The site to be covered on this DsrE family protein, from Hyphomicrobiales, poses a problem of mixed chemistry. Its short helices and loops set greasy leucine and phenylalanine side chains among acids, lysines and exposed backbone. A binder has to bury the greasy parts without stranding the polar groups next door.

The target's sequence is: MRRLVGVLAIGLTWLATIGFAHAQDARYGKVKVVYHLNGDGAPDAKGYMQAMRNIRNHIDAVGKGNADVKVVMHGDGLGILKVAKTNLGLQGEVADLKSTHKVQFVVCKNTLTQRKIDPDKDLFDVVGEDVVPSGVAELSYLQTKGYTYIKP

The starting design, a 63-residue minibinder, is: QKKKRKKLRKKFIKRKKRLQKDFQKNLKKQGKSNNEIIKKVYKAYKEVLKNMYEKYLKKLKKQ

Backbone model:
């Protein structure tokens, strides 16, 4: 009887905690967000580090699993993946967002072509599925699919 | 089917090798002076590899 009562009490405590946490987190709900990166991250990649912090803080506030986040890079914004090849701190932030936070980094093909960038050689961890025909068209498209737009 | 699986394996190995090269190059530049950044980056690298392997296995199941 005491062992059954102990198990029941633990179960009720967990249910109450879950219910209370849900009520306090209702402010943001589930979100779809596209971040627009087109800047050069000056000075010294601090702008890129700040953008990565903003994205991480956003996901933390909403809760993991409640945020579908994409980062669309075009123009100077491809610089974040260029710098990440040789900047350990930035490489770690990008890798963590991609893995732990499941952020998709989306690369503009028009920028690759116009600037003669080889993504395999010049950019950190880009695969074919990451490349879209146009960064600005992708930003427009995602907003029609319910992604809110943020320029960090 | 056999050809598609060989292609998937080659893609996985190629991406893994690139990630290792980029990570090791940056570690050499950093030296030993910043253990907290190195620990954080190493953890992120391991998570990237884990996610890549899980996606690879999922694609193999669909073949």
């Amino acid at each position: 009887m005491r062992r059954l009562v102990g198990v029941l009490a633990i179960g009720l405590t967990w249910l109450a905690t879950i219910g209370f946490a849900h009520a306090q987190d209702a402010r943001y709900g589930k979100v779809k967000v596209v971040y627009h990166l087109n800047g050069d991250g000056a000075p010294d990649a601090k702008g890129y580090m700040q953008a990565m912090r903003n994205i991480r803080n956003h996901i933390d506030a909403v809760g993991k699993g409640n945020a579908d986040v994409k980062v669309v890079m075009h123009g100077d914004g491809l610089g974040i993946l260029k710098v990440a090849k040789t900047n350990l701190g930035l490489q770690g932030e990008v890798a963590d967002l991609k893995s732990t936070h499941k952020v998709q980094f989306v690369v503009c093909k028009n920028t690759l072509t116009q600037r003669k960038i080889d993504p395999d050689k010049d950019l950190f961890d880009v695969v074919g599925e990451d490349v879209v025909p146009s960064g600005v068209a992708e930003l427009s498209y995602l907003q029609t699919k319910g992604y809110t737009y943020i320029k960090p | 089917q056999k050809k598609k699986r060989k292609k998937l394996r080659k893609k996985f190995i190629k991406r893994k090798k690139r990630l290792q090269k980029d990570f090791q190059k940056n570690l050499k530049k950093q030296g030993k002076s910043n253990n907290e950044i190195i620990k954080k980056v190493y953890k992120a690298y391991k998570e990237v590899l884990k996610n890549m392997y899980e996606k690879y296995l999922k694609k193999l199941k669909k073949q």

All structures and binding effects here are computed, not measured, and may be mistaken.

The binder lays two helices across the site. The first runs from the target's Asp120 and Asp125 toward its Leu88, and the second returns along its Gly92, Ala95 and Ser99. Residue numbers up to 63 refer to the binder, and higher ones to the target. Each design is built on the best so far, the incumbent, and compared with it.

The first design changes Leu19 to Lys and Glu47 to Asp. Leu19 rests against the target's Phe124 and Asp125, while Glu47 just grazes Ser99 and Thr100. The pair ranks far worse, and no reliable bound arrangement emerges. Putting a charge where leucine covered an aromatic ring is a plausible cause, though the two replacements cannot be separated.

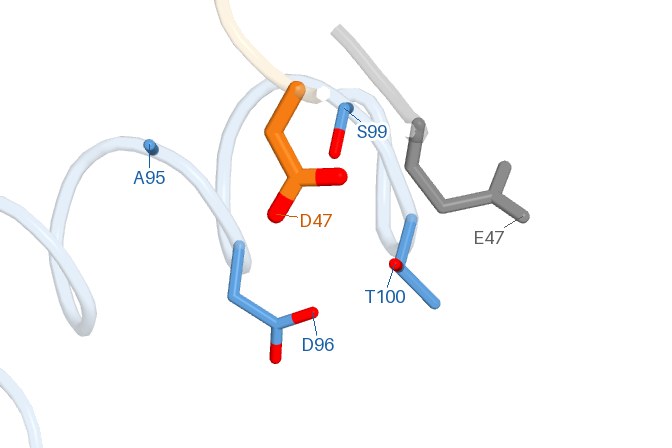
Glu47 to Asp near the target's Ala95, Asp96, Ser99 and Thr100, with the old side chain in gray, the new one in orange and target residues in blue. Each close-up shows one of several predicted models, with close polar atoms joined by dashes; the text goes by what most predictions agree on, which may be fewer bonds.

Next comes Glu47 to Asn alone, at that same glancing contact with Ser99 and Thr100. The modelled interaction gets stronger, and this design becomes the incumbent. Asn47 makes a hydrogen bond to the target's Thr100, so the likely gain is that a loosely engaged acid gives way to a side chain with a definite partner.

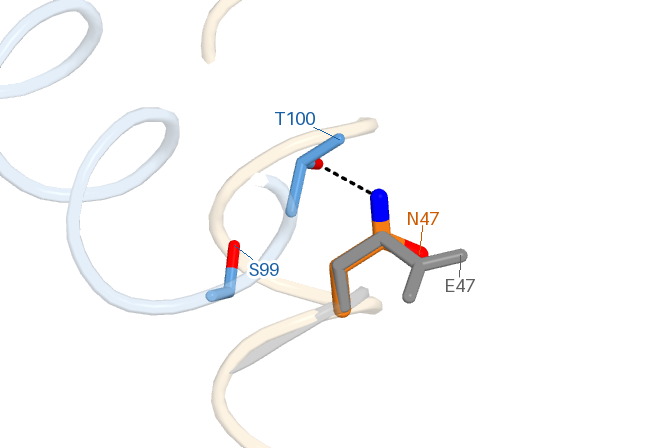
Glu47 to Asn beside the target's Ser99 and Thr100.

Gln1 to Ser is paired with Ile37 to Leu. Gln1 has no lasting contact with the target, while Ile37, on the second helix, leans on Leu88. The design ranks better, and both replacements are carried forward. Ser1 stays clear of the interface, but Leu37 reaches Gly89 as well as Leu88. Leucine branches farther from the backbone and may fit this surface more snugly, although it is not tested alone.

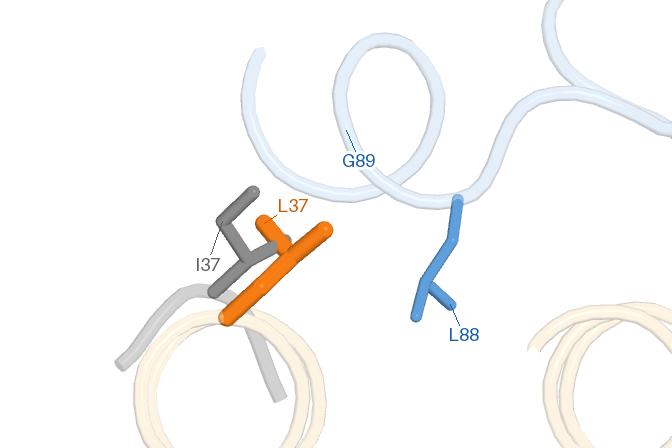
Ile37 to Leu with the target's Leu88 and Gly89.

Phe23 to Ile replaces a ring that only brushes the target's Leu88 and Gln91. The modelled interaction becomes much weaker. Ile23 skims Gln91 and Phe124, and the larger changes lie elsewhere. The binder's Asn26 loses its hydrogen bonds to the backbone of Ala84 and Asn87 and bonds to Gln91 instead, while Asp22 stops lying against Lys85. The ring may hold the first helix in position for its neighbours.

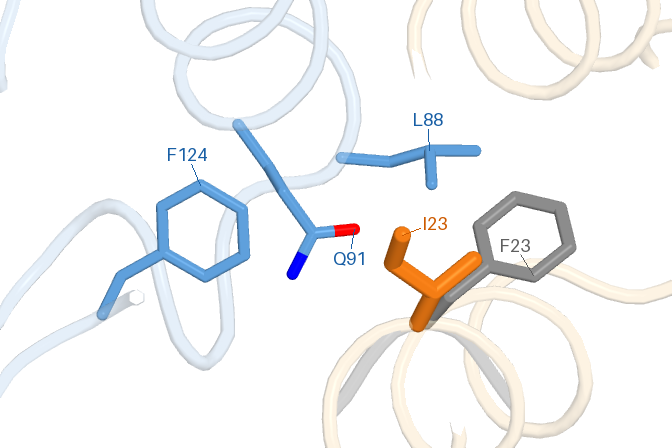
Phe23 to Ile among the target's Leu88, Gln91 and Phe124.

Asn51 to Ser shortens a side chain that touches the target's Ser99 and hydrogen bonds to its backbone. The ranking is about the same, so the incumbent stays. Ser51 keeps the contact without the bond, while Ala44 settles against Gly92 and Asn47 against Thr100. Either the bond is worth little or these adjustments make up for it.

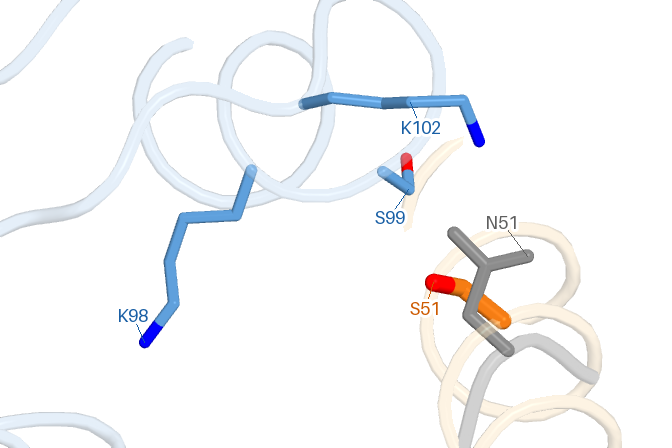
Asn51 to Ser near the target's Lys98, Ser99 and Lys102.

Tyr45 to Val removes a large ring that has no regular partner on the target. The modelled interaction hardly changes, and tyrosine is retained. Val45 comes just within reach of Gln91 and Ala95, and Asn51 eases away from Ser99. This position appears to contribute little directly.

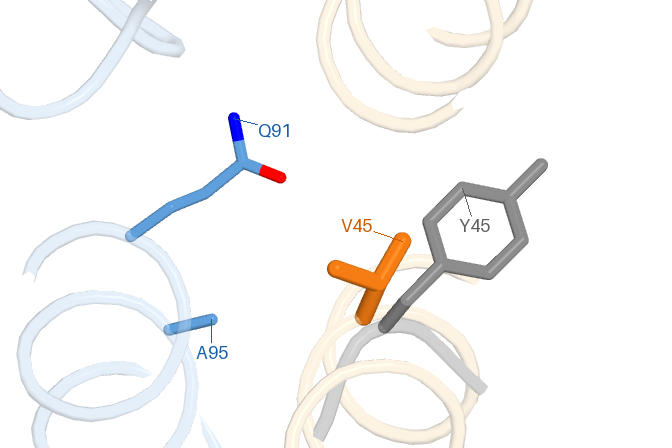
Tyr45 to Val with the target's Gln91 and Ala95.

Arg15 to Glu arrives together with Phe23 to Val. Arg15 forms a salt bridge with the target's Asp125 and lies against Val127, though it is also near the like-charged Lys98; Phe23 lightly meets Leu88 and Gln91. This design ranks far worse, and its placement on the target is uncertain. Glutamate would face an acid where arginine paired with one, and losing the ring has already been costly, so either could be responsible.

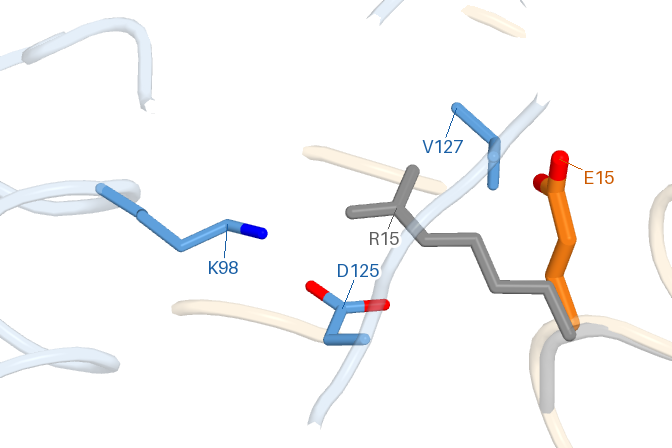
Arg15 to Glu, with the variant laid onto the earlier design's pose, near the target's Lys98, Asp125 and Val127.

Asn47 to Lys alters the residue that hydrogen bonds to the target's Thr100. The result is level with the incumbent, which keeps its place. Lys47 also bonds to Thr100, and the binder's Lys59 gains a salt bridge with Glu129. Side chains of quite different length seem able to serve the threonine equally well.

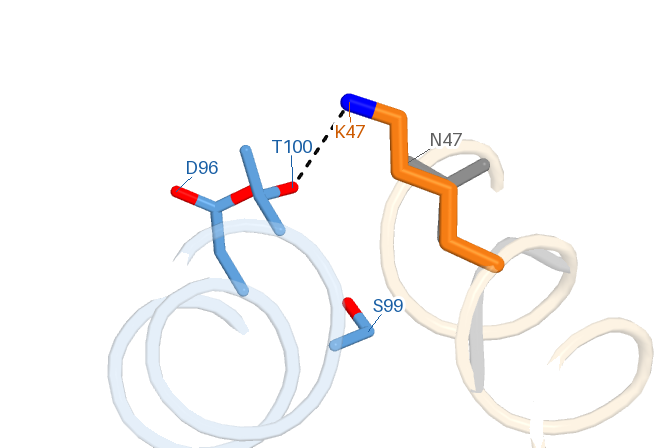
Asn47 to Lys beside the target's Asp96, Ser99 and Thr100.

Lys11 to Ala trims a residue that scarcely reaches the target's Glu129. The ranking holds steady, and the replacement is not adopted. Ala11 has no persistent contact, which suggests that the fleeting encounter between opposite charges adds little.

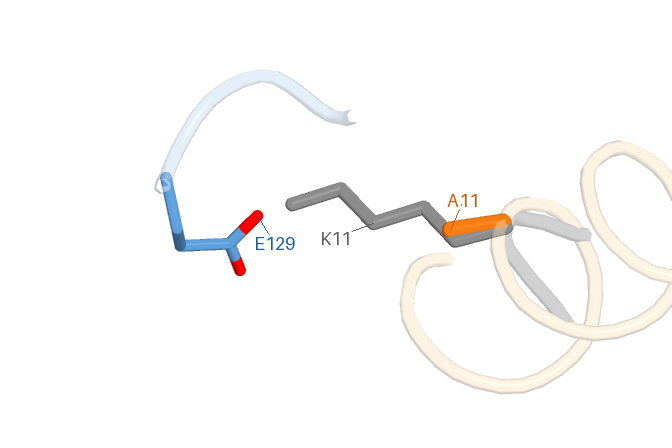
Lys11 to Ala near the target's Glu129.

Lys29 to Arg keeps the positive charge at a position that skims the target's Thr86. The modelled interaction is essentially unchanged, and lysine stays. Arg29 lies more fully against Thr86, but a little extra contact at the rim is apparently not enough to matter.

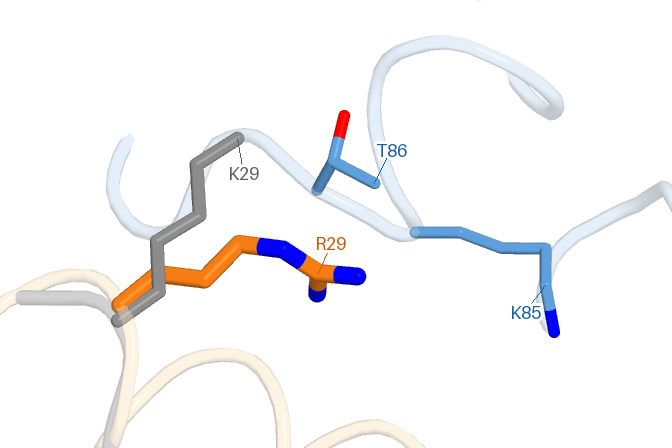
Lys29 to Arg with the target's Lys85 and Thr86.

The next design combines Asn26 to Gln, Leu37 to His and Asn51 to Ser. Asn26 hydrogen bonds to the target backbone at Ala84, Lys85 and Asn87, Leu37 covers Leu88 and Gly89, and Asn51 bonds to the backbone of Ser99. It ranks far worse, with no trustworthy model of the complex. Ser51 was tolerated alone, so suspicion falls on the others. Glutamine may carry its amide past the backbone partners, and histidine is a more polar cover for Leu88.

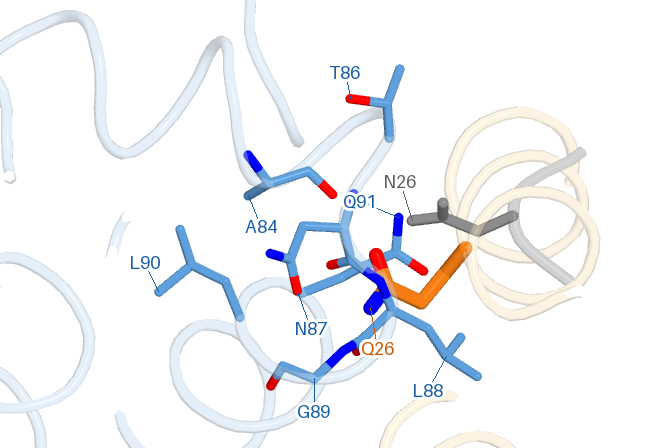
Asn26 to Gln, with the variant laid onto the earlier design's pose, beside the target's Ala84 and the stretch from Thr86 to Gln91.

Gln30 to Leu is tried with Asn51 to Glu. Gln30 sits against the target's Leu88, and Asn51 holds the backbone of Ser99. The modelled interaction weakens sharply. Leu30 still meets Leu88, and Glu51 trades the backbone bond for a salt bridge with Lys102, both of which look reasonable. However, Asn26 loses its bonds to Ala84 and Asn87, as it did with Ile23. That may be the real cost, whichever replacement causes it.

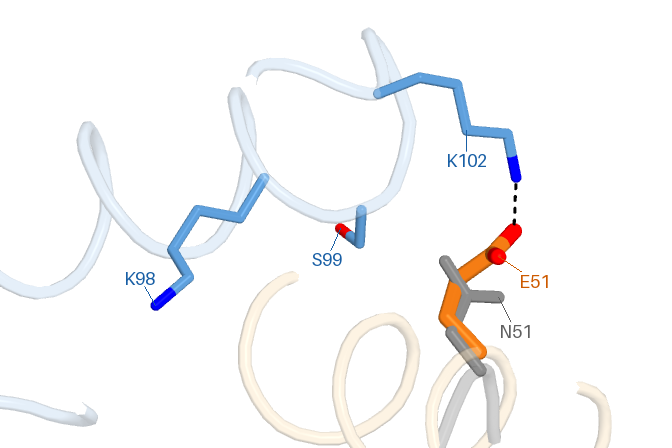
Asn51 to Glu near the target's Lys98, Ser99 and Lys102.

Val41 to Asn puts an amide where valine nestles against the target's Leu88 and Gly92. The design ranks worse. Asn41 keeps those contacts and adds hydrogen bonds to Gln91 and the backbone of Leu88, but Asn26 lets go of Ala84. A buried amide must give up its water, and the new bonds probably fail to repay that cost.

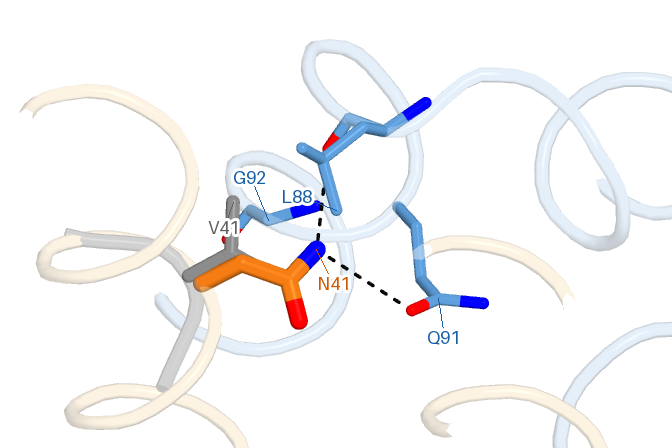
Val41 to Asn among the target's Leu88, Gln91 and Gly92.

Ala44 to Gly deletes a methyl group that rests on the target's Ala95 and Asp96. The modelled interaction is far weaker. Gly44 makes only faint contact with Ala95 and Ser99, while Leu37 slips off Gly89 and Asp22 loses its close fit with Lys85. Glycine likely leaves a gap and also makes the helix less stable, which would explain effects so far away.

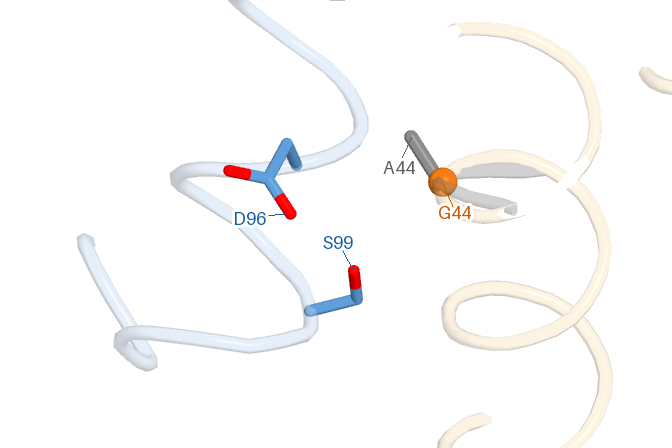
Ala44 to Gly, with the old binder laid onto the new pose, near the target's Asp96 and Ser99.

Gln30 to Met changes only the residue lying against the target's Leu88. It ranks worse than the incumbent. Met30 maintains that contact, but Asn26, a helical turn away, loses its bond to the backbone of Asn87. Since the Leu30 design lost this bond too, glutamine may support the neighbouring polar network in a way that greasy side chains do not.

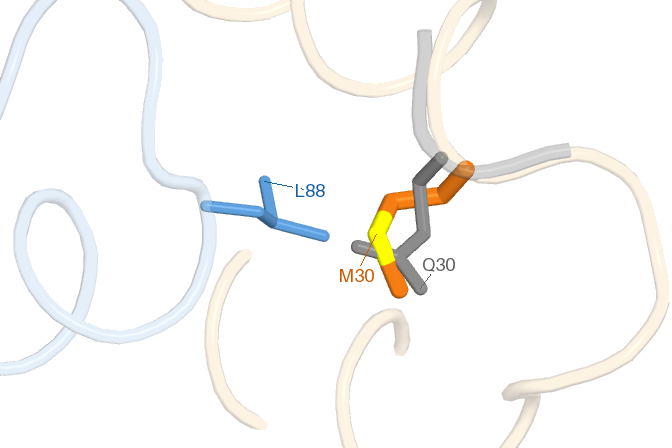
Gln30 to Met against the target's Leu88.

Asn47 to Asp and Asn51 to Asp turn the amides bonded to the target's Thr100 and Ser99 into acids. There is no clear change in rank, and both asparagines remain. The hydrogen bonds disappear, and Asp47 touches Thr100 while sitting near the like-charged Asp96. Asp51, however, pairs with Lys102, and Ala44 gains contact with Gly92. Gains and losses may roughly cancel.

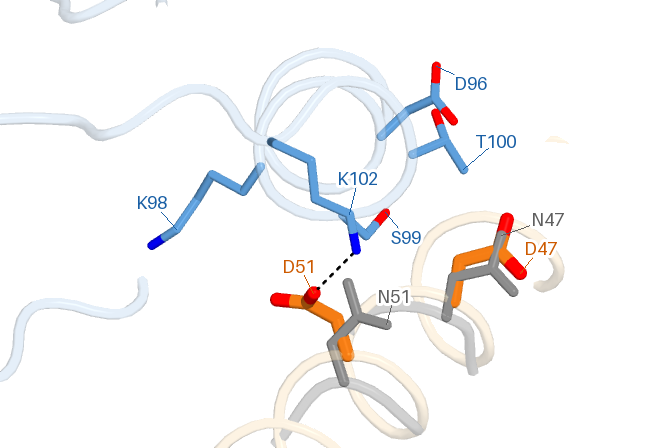
Asn51 to Asp and Asn47 to Asp with the target's Asp96, Lys98, Ser99, Thr100 and Lys102.

Lys11 to Tyr is combined with Gln30 to Leu. The lysine is at the edge of reach of the target's Glu129, and the glutamine rests on Leu88. The design ranks far worse and yields no dependable binding position. With no contacts to inspect, the cause is unclear. Earlier results at position 30 make leucine a suspect, though a bulky Tyr11 could also interfere.

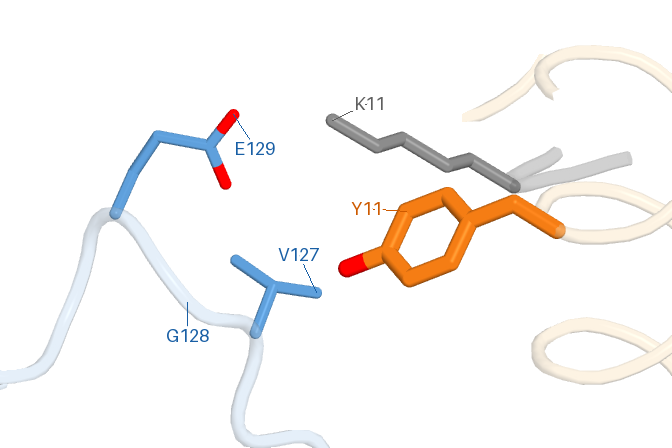
Lys11 to Tyr near the target's Val127, Gly128 and Glu129.

Another design joins Leu19 to Ile, Lys29 to Leu and Val48 to Leu. Leu19 contacts the target's Phe124 and Asp125, Lys29 grazes Thr86, and Val48 sits on Ala95 and Ser99. The modelled interaction strengthens, and all three pass into the new incumbent. Ile19 keeps Asp125 but leaves Phe124, while the longer Leu48 now spans Ala95, Lys98 and Phe124. Leu29 lies against Thr86, and Ala44 picks up Gly92. Better filling between the target's helix and its Phe124 loop is an appealing explanation, but no single replacement can be credited.

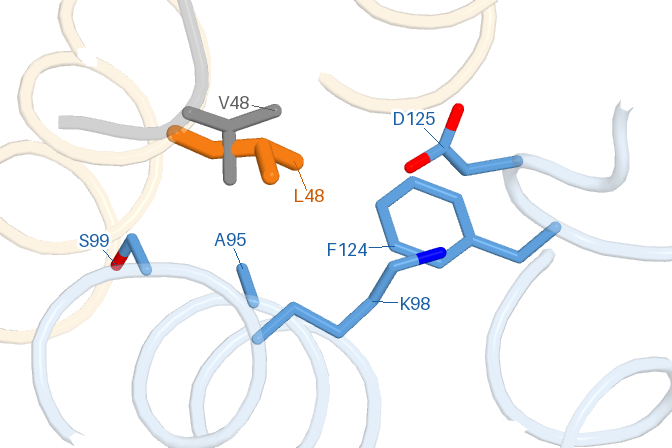
Val48 to Leu among the target's Ala95, Lys98, Ser99, Phe124 and Asp125.

Phe23 to Thr replaces a ring that, in this incumbent, sits firmly against the target's Leu88. The ranking falls a long way. Thr23 hydrogen bonds to Gln91 but gives up Leu88. Like isoleucine and valine, threonine is smaller than phenylalanine and branches close to the backbone, so it probably neither fills the space nor supports the helix as well.

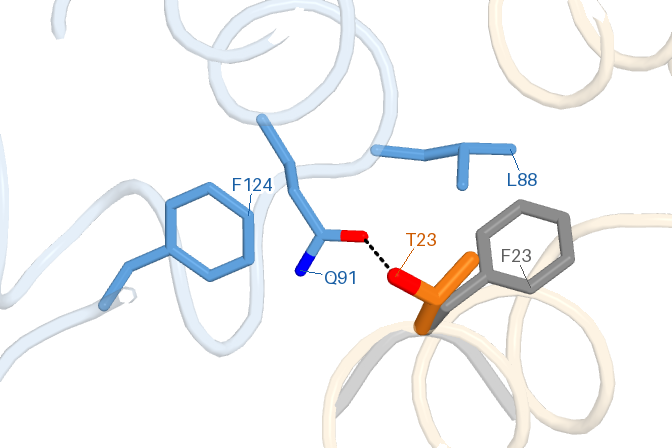
Phe23 to Thr with the target's Leu88, Gln91 and Phe124.

The best design overall therefore carries Gln1 to Ser, Leu19 to Ile, Lys29 to Leu, Ile37 to Leu, Glu47 to Asn and Val48 to Leu. It ranks far better than the start, and its interface is predicted with confidence.

Its sequence is: SKKKRKKLRKKFIKRKKRIQKDFQKNLKLQGKSNNELIKKVYKAYKNLLKNMYEKYLKKLKKQ

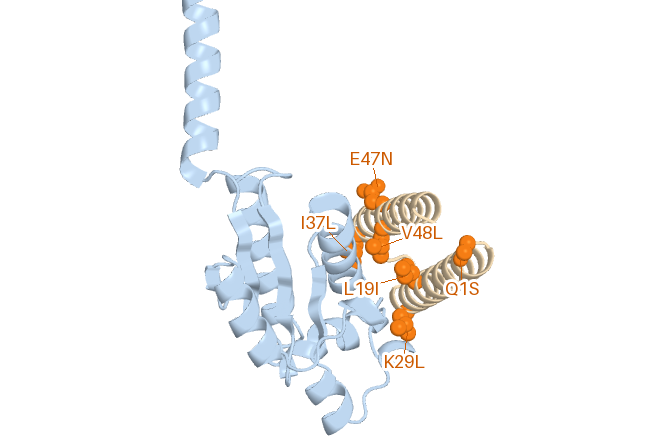
The whole final complex, with the target in pale blue, the binder in pale orange and side chains that differ from the start as orange spheres.

The predictions favor a binder that surrounds the target's Leu88 with Phe23, Leu37 and Val41, while Asn26 grips the nearby backbone and Gln30 stays polar beside it. Along the target's helix, they favor alanine at 44 and a hydrophobic residue at 48, where leucine reaches Phe124. Position 19 is aliphatic in every well-ranked design. Around this core, the best model pairs Lys14, Arg15 and Arg18 with the target's Asp120 and Asp125, Asp22 with Lys85, and Lys40 with Glu93, though none of these pairings is tested in isolation.

Positions 11, 29, 45 and 51 appear more forgiving. At 47, asparagine or lysine is preferred to the original glutamate, although the bond to Thr100 is not a steady feature of the final model. The changes to avoid are a small branched residue at 23, a greasy one at 30, an amide at 41 and glycine at 44. In these models, a new hydrogen bond or salt bridge does not make up for disturbing the fit around Leu88 and the backbone grip of Asn26.